Biochemist: The target is a DinB family protein from Chitinophagaceae, with this sequence: MITPVLIQLFEEGLTKLTGEITAYPDDASLWVTKEGINNPGGNLCLHLTGNLQHFLGAVLNDSGYVRNRDAEFKVKNIVKAKLLNEIEETKTAVKDTLEQVSRKVLDKTYPLPINGEMVNTEYFLVYLLAHLNYHIGQINYHRRLVAQVPA

The starting design is a 70-residue minibinder: QSYIDMFEASFNSGEDKEELRQMMKQLNEMLNRMEDLLDEDGDDNPARRELIRQMRRMMARVAMKHLPSL

This is the structural model for those sequences.
Amino acid sequence: MITPVLIQLFEEGLTKLTGEITAYPDDASLWVTKEGINNPGGNLCLHLTGNLQHFLGAVLNDSGYVRNRDAEFKVKNIVKAKLLNEIEETKTAVKDTLEQVSRKVLDKTYPLPINGEMVNTEYFLVYLLAHLNYHIGQINYHRRLVAQVPA
Amino acid sequence: QSYIDMFEASFNSGEDKEELRQMMKQLNEMLNRMEDLLDEDGDDNPARRELIRQMRRMMARVAMKHLPSL
Repeated sequence: MITPVLIQLFEEGLTKLTGEITAYPDDASLWVTKEGINNPGGNLCLHLTGNLQHFLGAVLNDSGYVRNRDAEFKVKNIVKAKLLNEIEETKTAVKDTLEQVSRKVLDKTYPLPINGEMVNTEYFLVYLLAHLNYHIGQINYHRRLVAQVPA
Repeated sequence: QSYIDMFEASFNSGEDKEELRQMMKQLNEMLNRMEDLLDEDGDDNPARRELIRQMRRMMARVAMKHLPSL
């Protein structure tokens, strides 16, 4: 079944996200913007946790999470420890959701239109996993760039 | 199509080819890992293999649009 594979890969990705956020030199470095960098690692982290808690927790498990996507990119200067805690909450939301998702749910259309289109749920879950790993790549790059600046 | 549009909307508007290259590498590694895990489970569902192939095509189209030299 694909569900145990998805649980494992989301857990691996979110653990990698924890490692990337942890490895930033300090809280301030999470929020550094530079020429050519519009989304620092702190905002990308908020984006990933909000994305997964919404599309998995809220939509597929009725978690009650209320997403504010605009705030994910506008809020600044959240301390590292709070971001790490949000990642842990996201791991729980993802695992709890995917453990209860049935084959029937996976075979159906996802409950919400995605960018104006109706999409298969299983496809969308794989897309969300790709989206997580995509932004982890951005975060890794941002972290390495800001870490290269001598203290 | 809409999946590609959603994926591209996640991009920074910057022209940093190395950043996009790193992102494509992470995505490819994830899809390889997914295939390996499906193989280990003995999953022979052809629809899931096609799903992975469609995701690779989406990634390739994004890379060609933003990293034409890759």

Where does it sit on the target?

Structural biologist: Its three helices cover a mostly helical surface that includes target residues L9, Y123, V126, Y127, A130, Y134 and Y141, along with a loop carrying E117. All the structures and binding effects here come from computation rather than measurement.

Biochemist: The first mutant changes the binder's D to S at position 41. What happens?

Structural biologist: D41, in helix 2, only grazes target V5. The edit gives a large predicted gain, and this mutant becomes the incumbent, the design that further edits build on. Serine also just grazes V5, and binder M34 and M55 lose contact with target V126, so the contacts do not explain the gain.

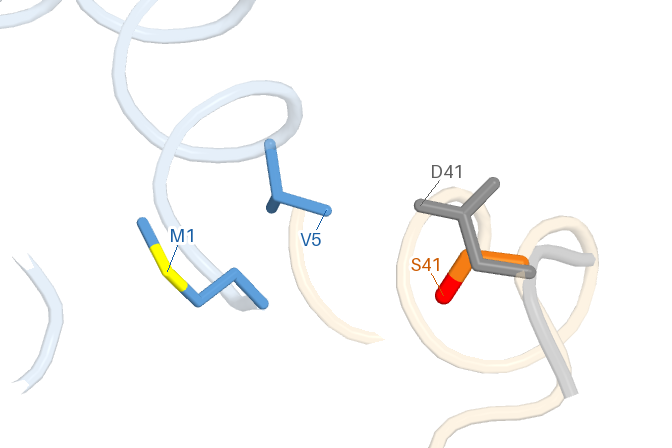
D to S at position 41, with the old side chain gray, the new one orange, and target residues M1 and V5 blue. Throughout, dashed lines are the polar contacts of just the one model drawn; the discussion ignores those that don't recur across predictions.

Biochemist: What about Y to L at position 3 together with S to E at position 10?

Structural biologist: Both sit in helix 1, where Y3 rests against target V119 and Y123, and S10 brushes target Y134. Predicted binding is essentially unchanged, so neither edit is kept. Leucine adds target F124 and Y127, and glutamate settles against Y134. The edits could each be neutral, or they could cancel.

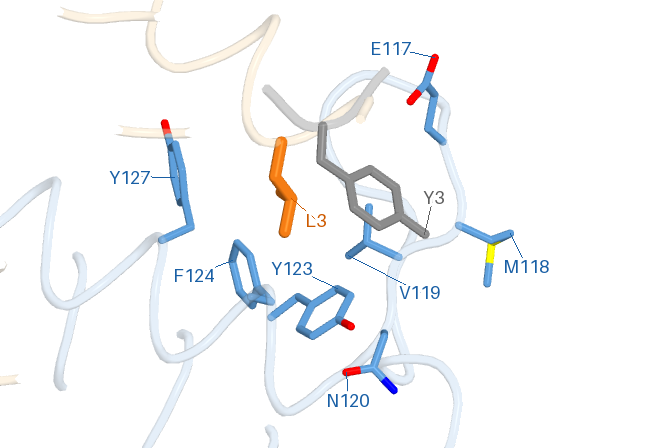
Y to L at position 3, with target residues including V119, Y123, F124 and Y127.

Biochemist: And F to M at position 7 with R to V at position 48?

Structural biologist: F7, in helix 1, lies against target Y127, A130 and Y134. R48, in helix 3, touches target I2 and forms a salt bridge with target E122. The pair is expected to enhance affinity, and both edits join the incumbent. Methionine keeps the ring's partners, while valine gives up the salt bridge and fits against target I2, E122 and V126. A flexible chain at 7 or a compact nonpolar one at 48 may suit this largely hydrophobic surface, but neither can be credited alone.

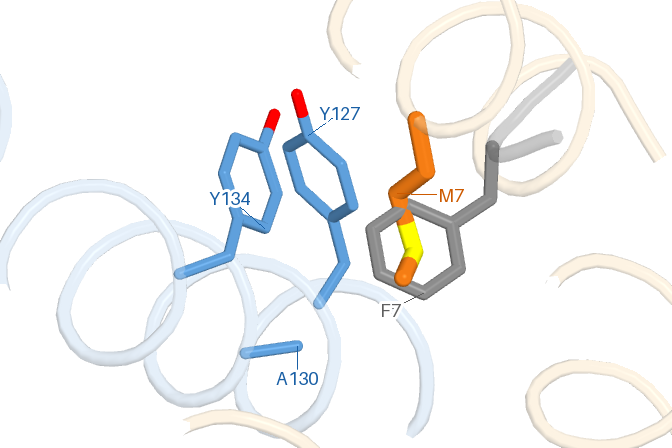
F to M at position 7, with target Y127, A130 and Y134.

Biochemist: How does E to L at position 19 fare?

Structural biologist: E19, in helix 2, hydrogen-bonds to target Q138 and also contacts target Y141. Predicted binding is reduced, and the incumbent stays. Leucine touches both residues but its side chain cannot hydrogen-bond, which suggests that the polar link matters beyond simply filling the space.

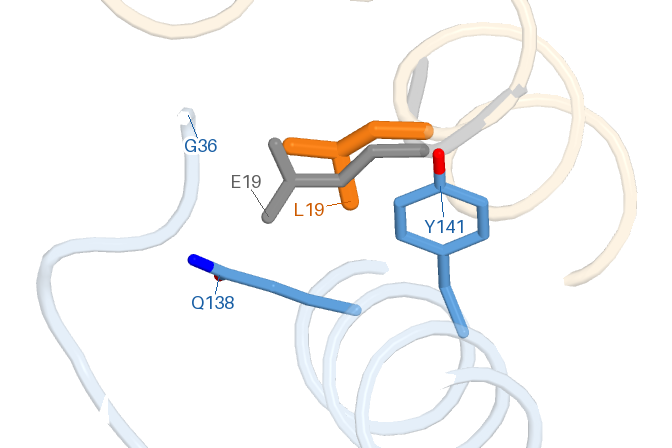
E to L at position 19, with target G36, Q138 and Y141.

Biochemist: What does F to V at position 11 do?

Structural biologist: F11, in helix 1, leans on target Y134. The result is a large predicted loss, so phenylalanine stays. Valine still reaches Y134, but a small branched side chain probably covers a tyrosine ring much less well than another ring does. Binder V48 also loses touch with target V126.

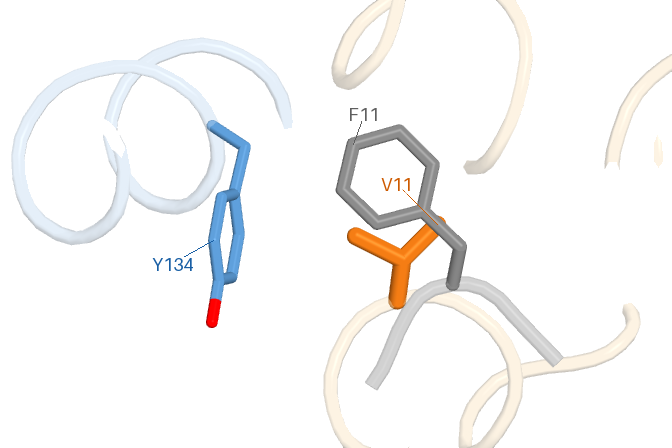
F to V at position 11, with target Y134.

Biochemist: And Q to N at position 1?

Structural biologist: Q1, at the binder's tip, makes only glancing contact with target E117. Predicted binding is about the same, and the incumbent stands. The shorter asparagine has no lasting target contact, and there was probably little to lose.

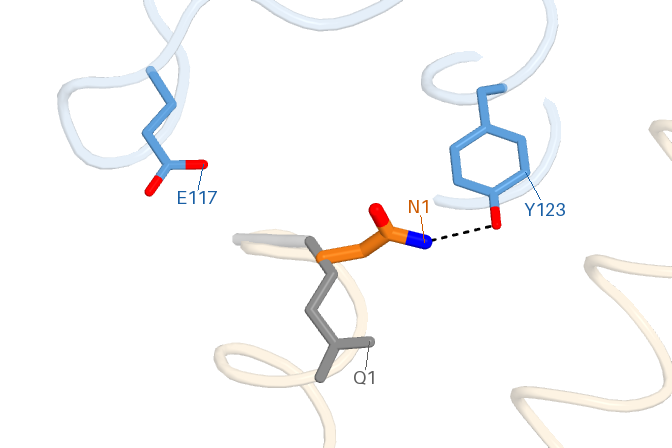
Q to N at position 1, with target E117 and Y123.

Biochemist: Next door, what about S to I at position 2?

Structural biologist: S2, in helix 1, hydrogen-bonds to target E117 and the backbone of target I114. The edit is expected to leave affinity much as it is, and is not kept. Isoleucine loses those bonds and lies against target N115 and E117, while binder Y3 gains contacts. The new interactions may offset the lost ones.

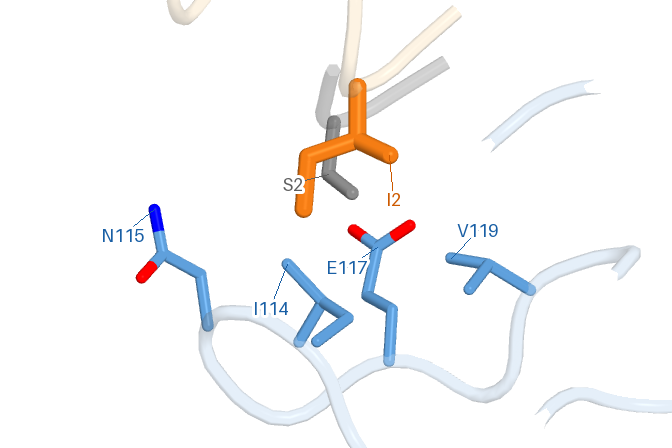
S to I at position 2, with target I114, N115, E117 and V119.

Biochemist: What happens with Y to L at position 3 on its own?

Structural biologist: In the incumbent, Y3 touches target V119, Y123 and Y127. This mutant is expected to be a stronger binder and becomes the incumbent. Leucine keeps those partners and adds target F124, so it may fit this hydrophobic patch more snugly. The earlier neutral mutant also had glutamate at 10 and lacked the edits at 7 and 48; either difference could have masked the benefit.

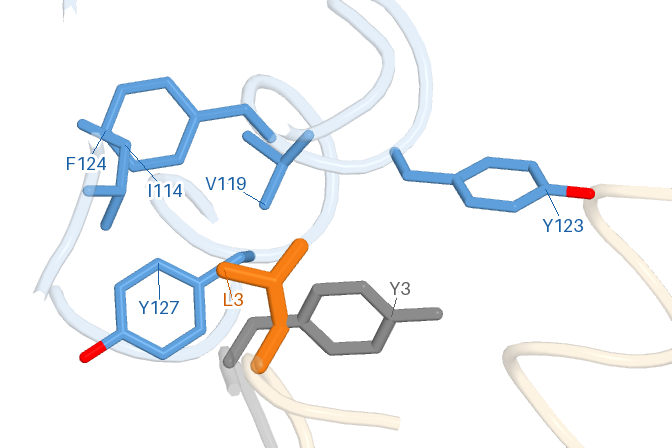
Y to L at position 3, with target I114, V119, Y123, F124 and Y127.

Biochemist: How about A to E at position 47?

Structural biologist: A47, in helix 3, sits against target Y123. There is no clear predicted gain or loss, so alanine stays. Glutamate touches the same tyrosine, and its charge apparently finds no partner.

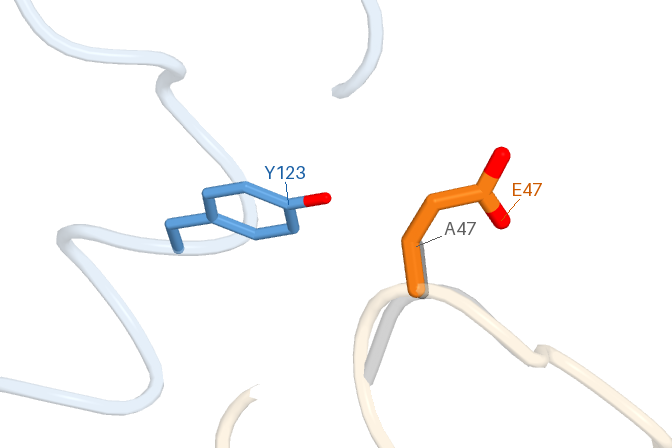
A to E at position 47, with target Y123.

Biochemist: And E to Q at position 15?

Structural biologist: E15, in the loop after helix 1, skims target G36. Predicted binding is unchanged, as is the incumbent. Glutamine makes no persistent target contact, suggesting that the charge here contributes little.

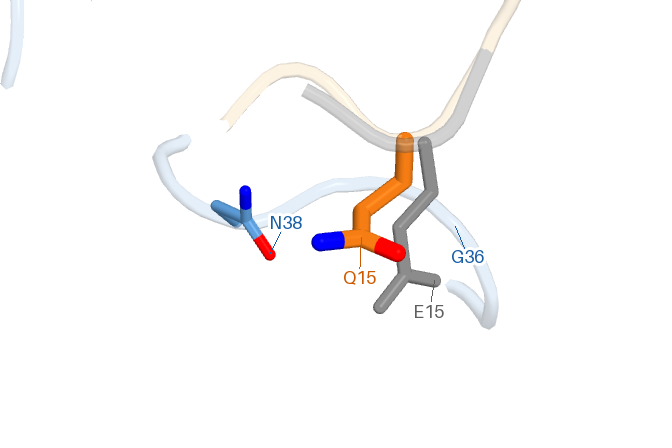
E to Q at position 15, with target G36 and N38.

Biochemist: What does A to Q at position 47 give?

Structural biologist: The alanine's partner is again target Y123. This mutant is expected to bind about as well as the incumbent and is set aside. Glutamine keeps that contact, so extra length seems to add little, with or without a charge.

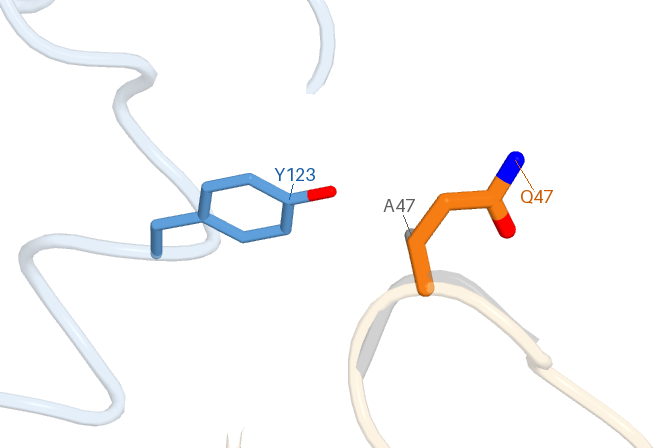
A to Q at position 47, with target Y123.

Biochemist: What about E to I at position 18 plus M to V at position 55?

Structural biologist: E18, in helix 2, touches target Y141 and forms a salt bridge with target R144. M55, in helix 3, reaches target V126 and A130. The pair is expected to reduce affinity sharply, and neither edit is kept. Isoleucine retains Y141 but loses the salt bridge, and the shorter valine no longer holds contact with the target. Either loss could be responsible, and new hydrogen bonds from binder Q22 to target N140 and R144 apparently do not compensate.

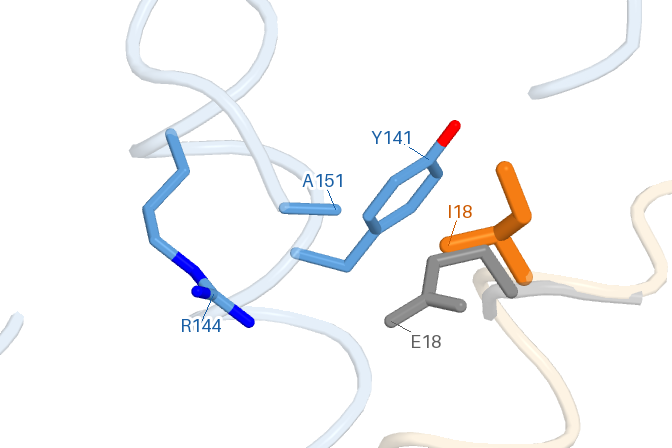
E to I at position 18, with target residues including Y141 and R144.

Biochemist: How does M to E at position 30 fare?

Structural biologist: M30, midway along helix 2, nestles against target L129, A130 and N133. The mutant is expected to be a far weaker binder, so methionine stays. Glutamate keeps those neighbours and even hydrogen-bonds to N133, but burying a charge there is probably costly. The binder also shifts: its S2 loses the hydrogen bond to target E117, and its D5 comes close to that like-charged residue.

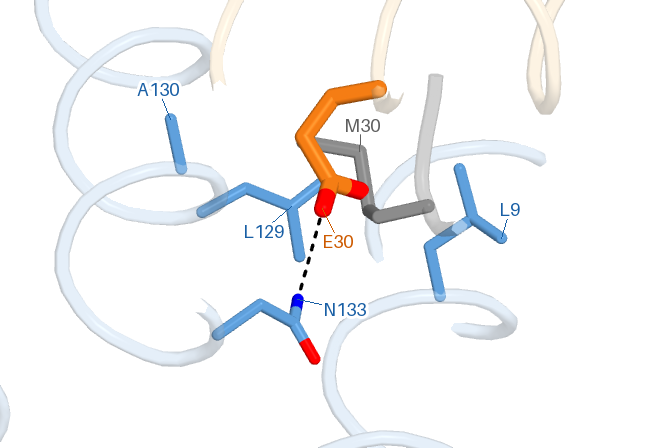
M to E at position 30, with target L9, L129, A130 and N133.

Biochemist: And S to T at position 2 with D to E at position 43?

Structural biologist: S2 hydrogen-bonds to target E117, while D43, in the loop after helix 2, lightly brushes target M1 and I2. Predicted binding stays level, and the incumbent remains. Threonine touches E117 without the hydrogen bond, and glutamate gains one to the backbone of M1. These changes may balance, or both may matter little.

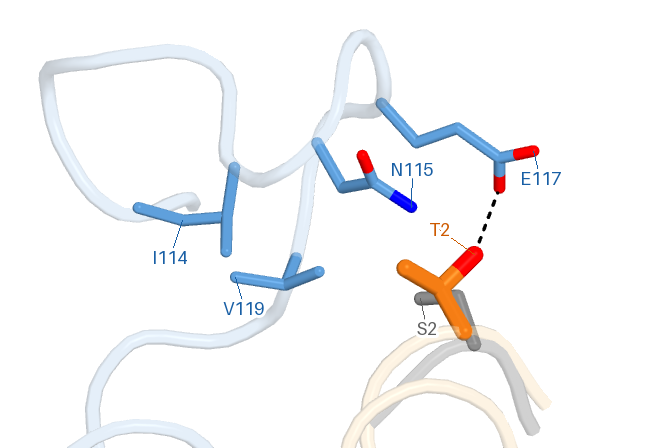
S to T at position 2, with target I114, N115, E117 and V119.

Biochemist: What about D to H at position 16 with D to F at position 43?

Structural biologist: D16, in the loop after helix 1, hydrogen-bonds to target Y141, and D43 hardly reaches target M1 and I2. This is a predicted loss, so both aspartates stay. Histidine touches Y141 without the hydrogen bond, and phenylalanine lies against M1 and I2. The missing bond is a plausible cause, but a bulky ring in the other loop could also contribute.

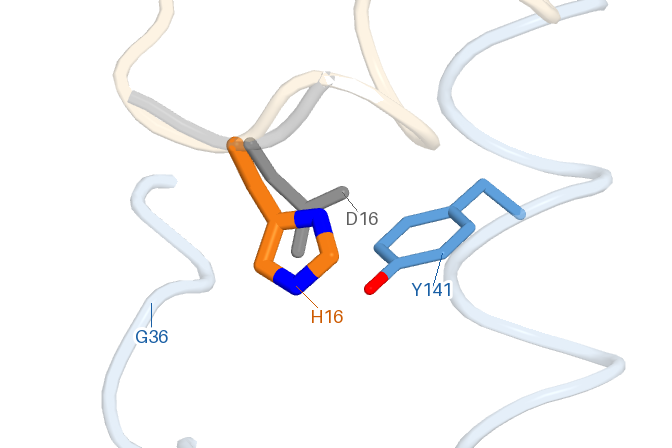
D to H at position 16, with target G36 and Y141.

Biochemist: And E to Y at position 29 with A to L at position 47?

Structural biologist: E29, in helix 2, forms a salt bridge with target K16, and A47 contacts target Y123. Predicted binding is about the same, so neither edit is adopted. Tyrosine makes no stable target contact, while leucine stays on Y123. The salt bridge may be dispensable, or its loss may be offset by the leucine or by new contacts from binder Q26 to target K16 and N133.

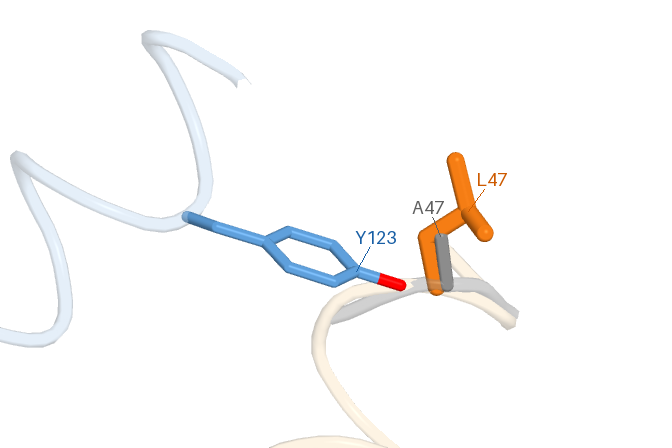
A to L at position 47, with target Y123.

Biochemist: Which design comes out best overall?

Structural biologist: The incumbent carries Y to L at position 3, F to M at position 7, D to S at position 41 and R to V at position 48. Its interface is confidently modelled, and it is expected to be a far stronger binder than the start. Its sequence is: QSLIDMMEASFNSGEDKEELRQMMKQLNEMLNRMEDLLDESGDDNPAVRELIRQMRRMMARVAMKHLPSL

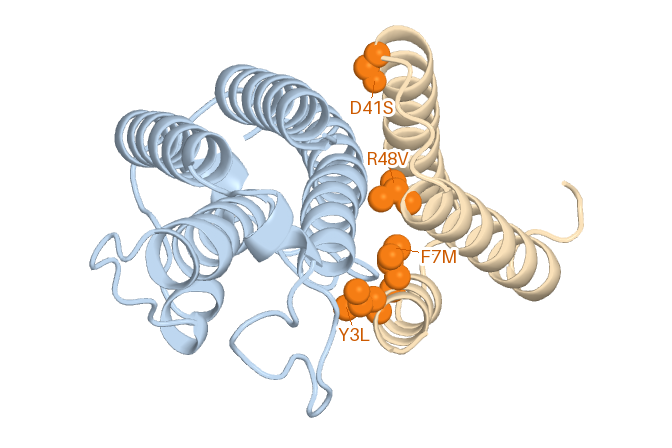
The whole final complex, with the target pale blue, the binder pale orange, and side chains that differ from the start as orange spheres.

Biochemist: So what does this target want from a binder?

Structural biologist: The predictions favor fitted nonpolar side chains across the middle of the site: leucine at 3 against target F124 and its neighbours, a ring at 11 against target Y134, and methionine at 30 against target L129 and A130. They favor binder M7 and V48 as a pair, and strongly prefer serine to aspartate at 41, for unclear reasons.

Toward the edge, they favor glutamate at 19 for its hydrogen bond to target Q138. Paired edits suggest, less firmly, keeping binder D16 and E18 for target Y141 and R144, and the long binder M55 for target V126 and A130. Binder positions 1, 2, 15 and 47 tolerate the replacements tried. The predictions argue against putting a negative charge at 30, shrinking the ring at 11, or swapping the polar contact at 19 for a purely hydrophobic one.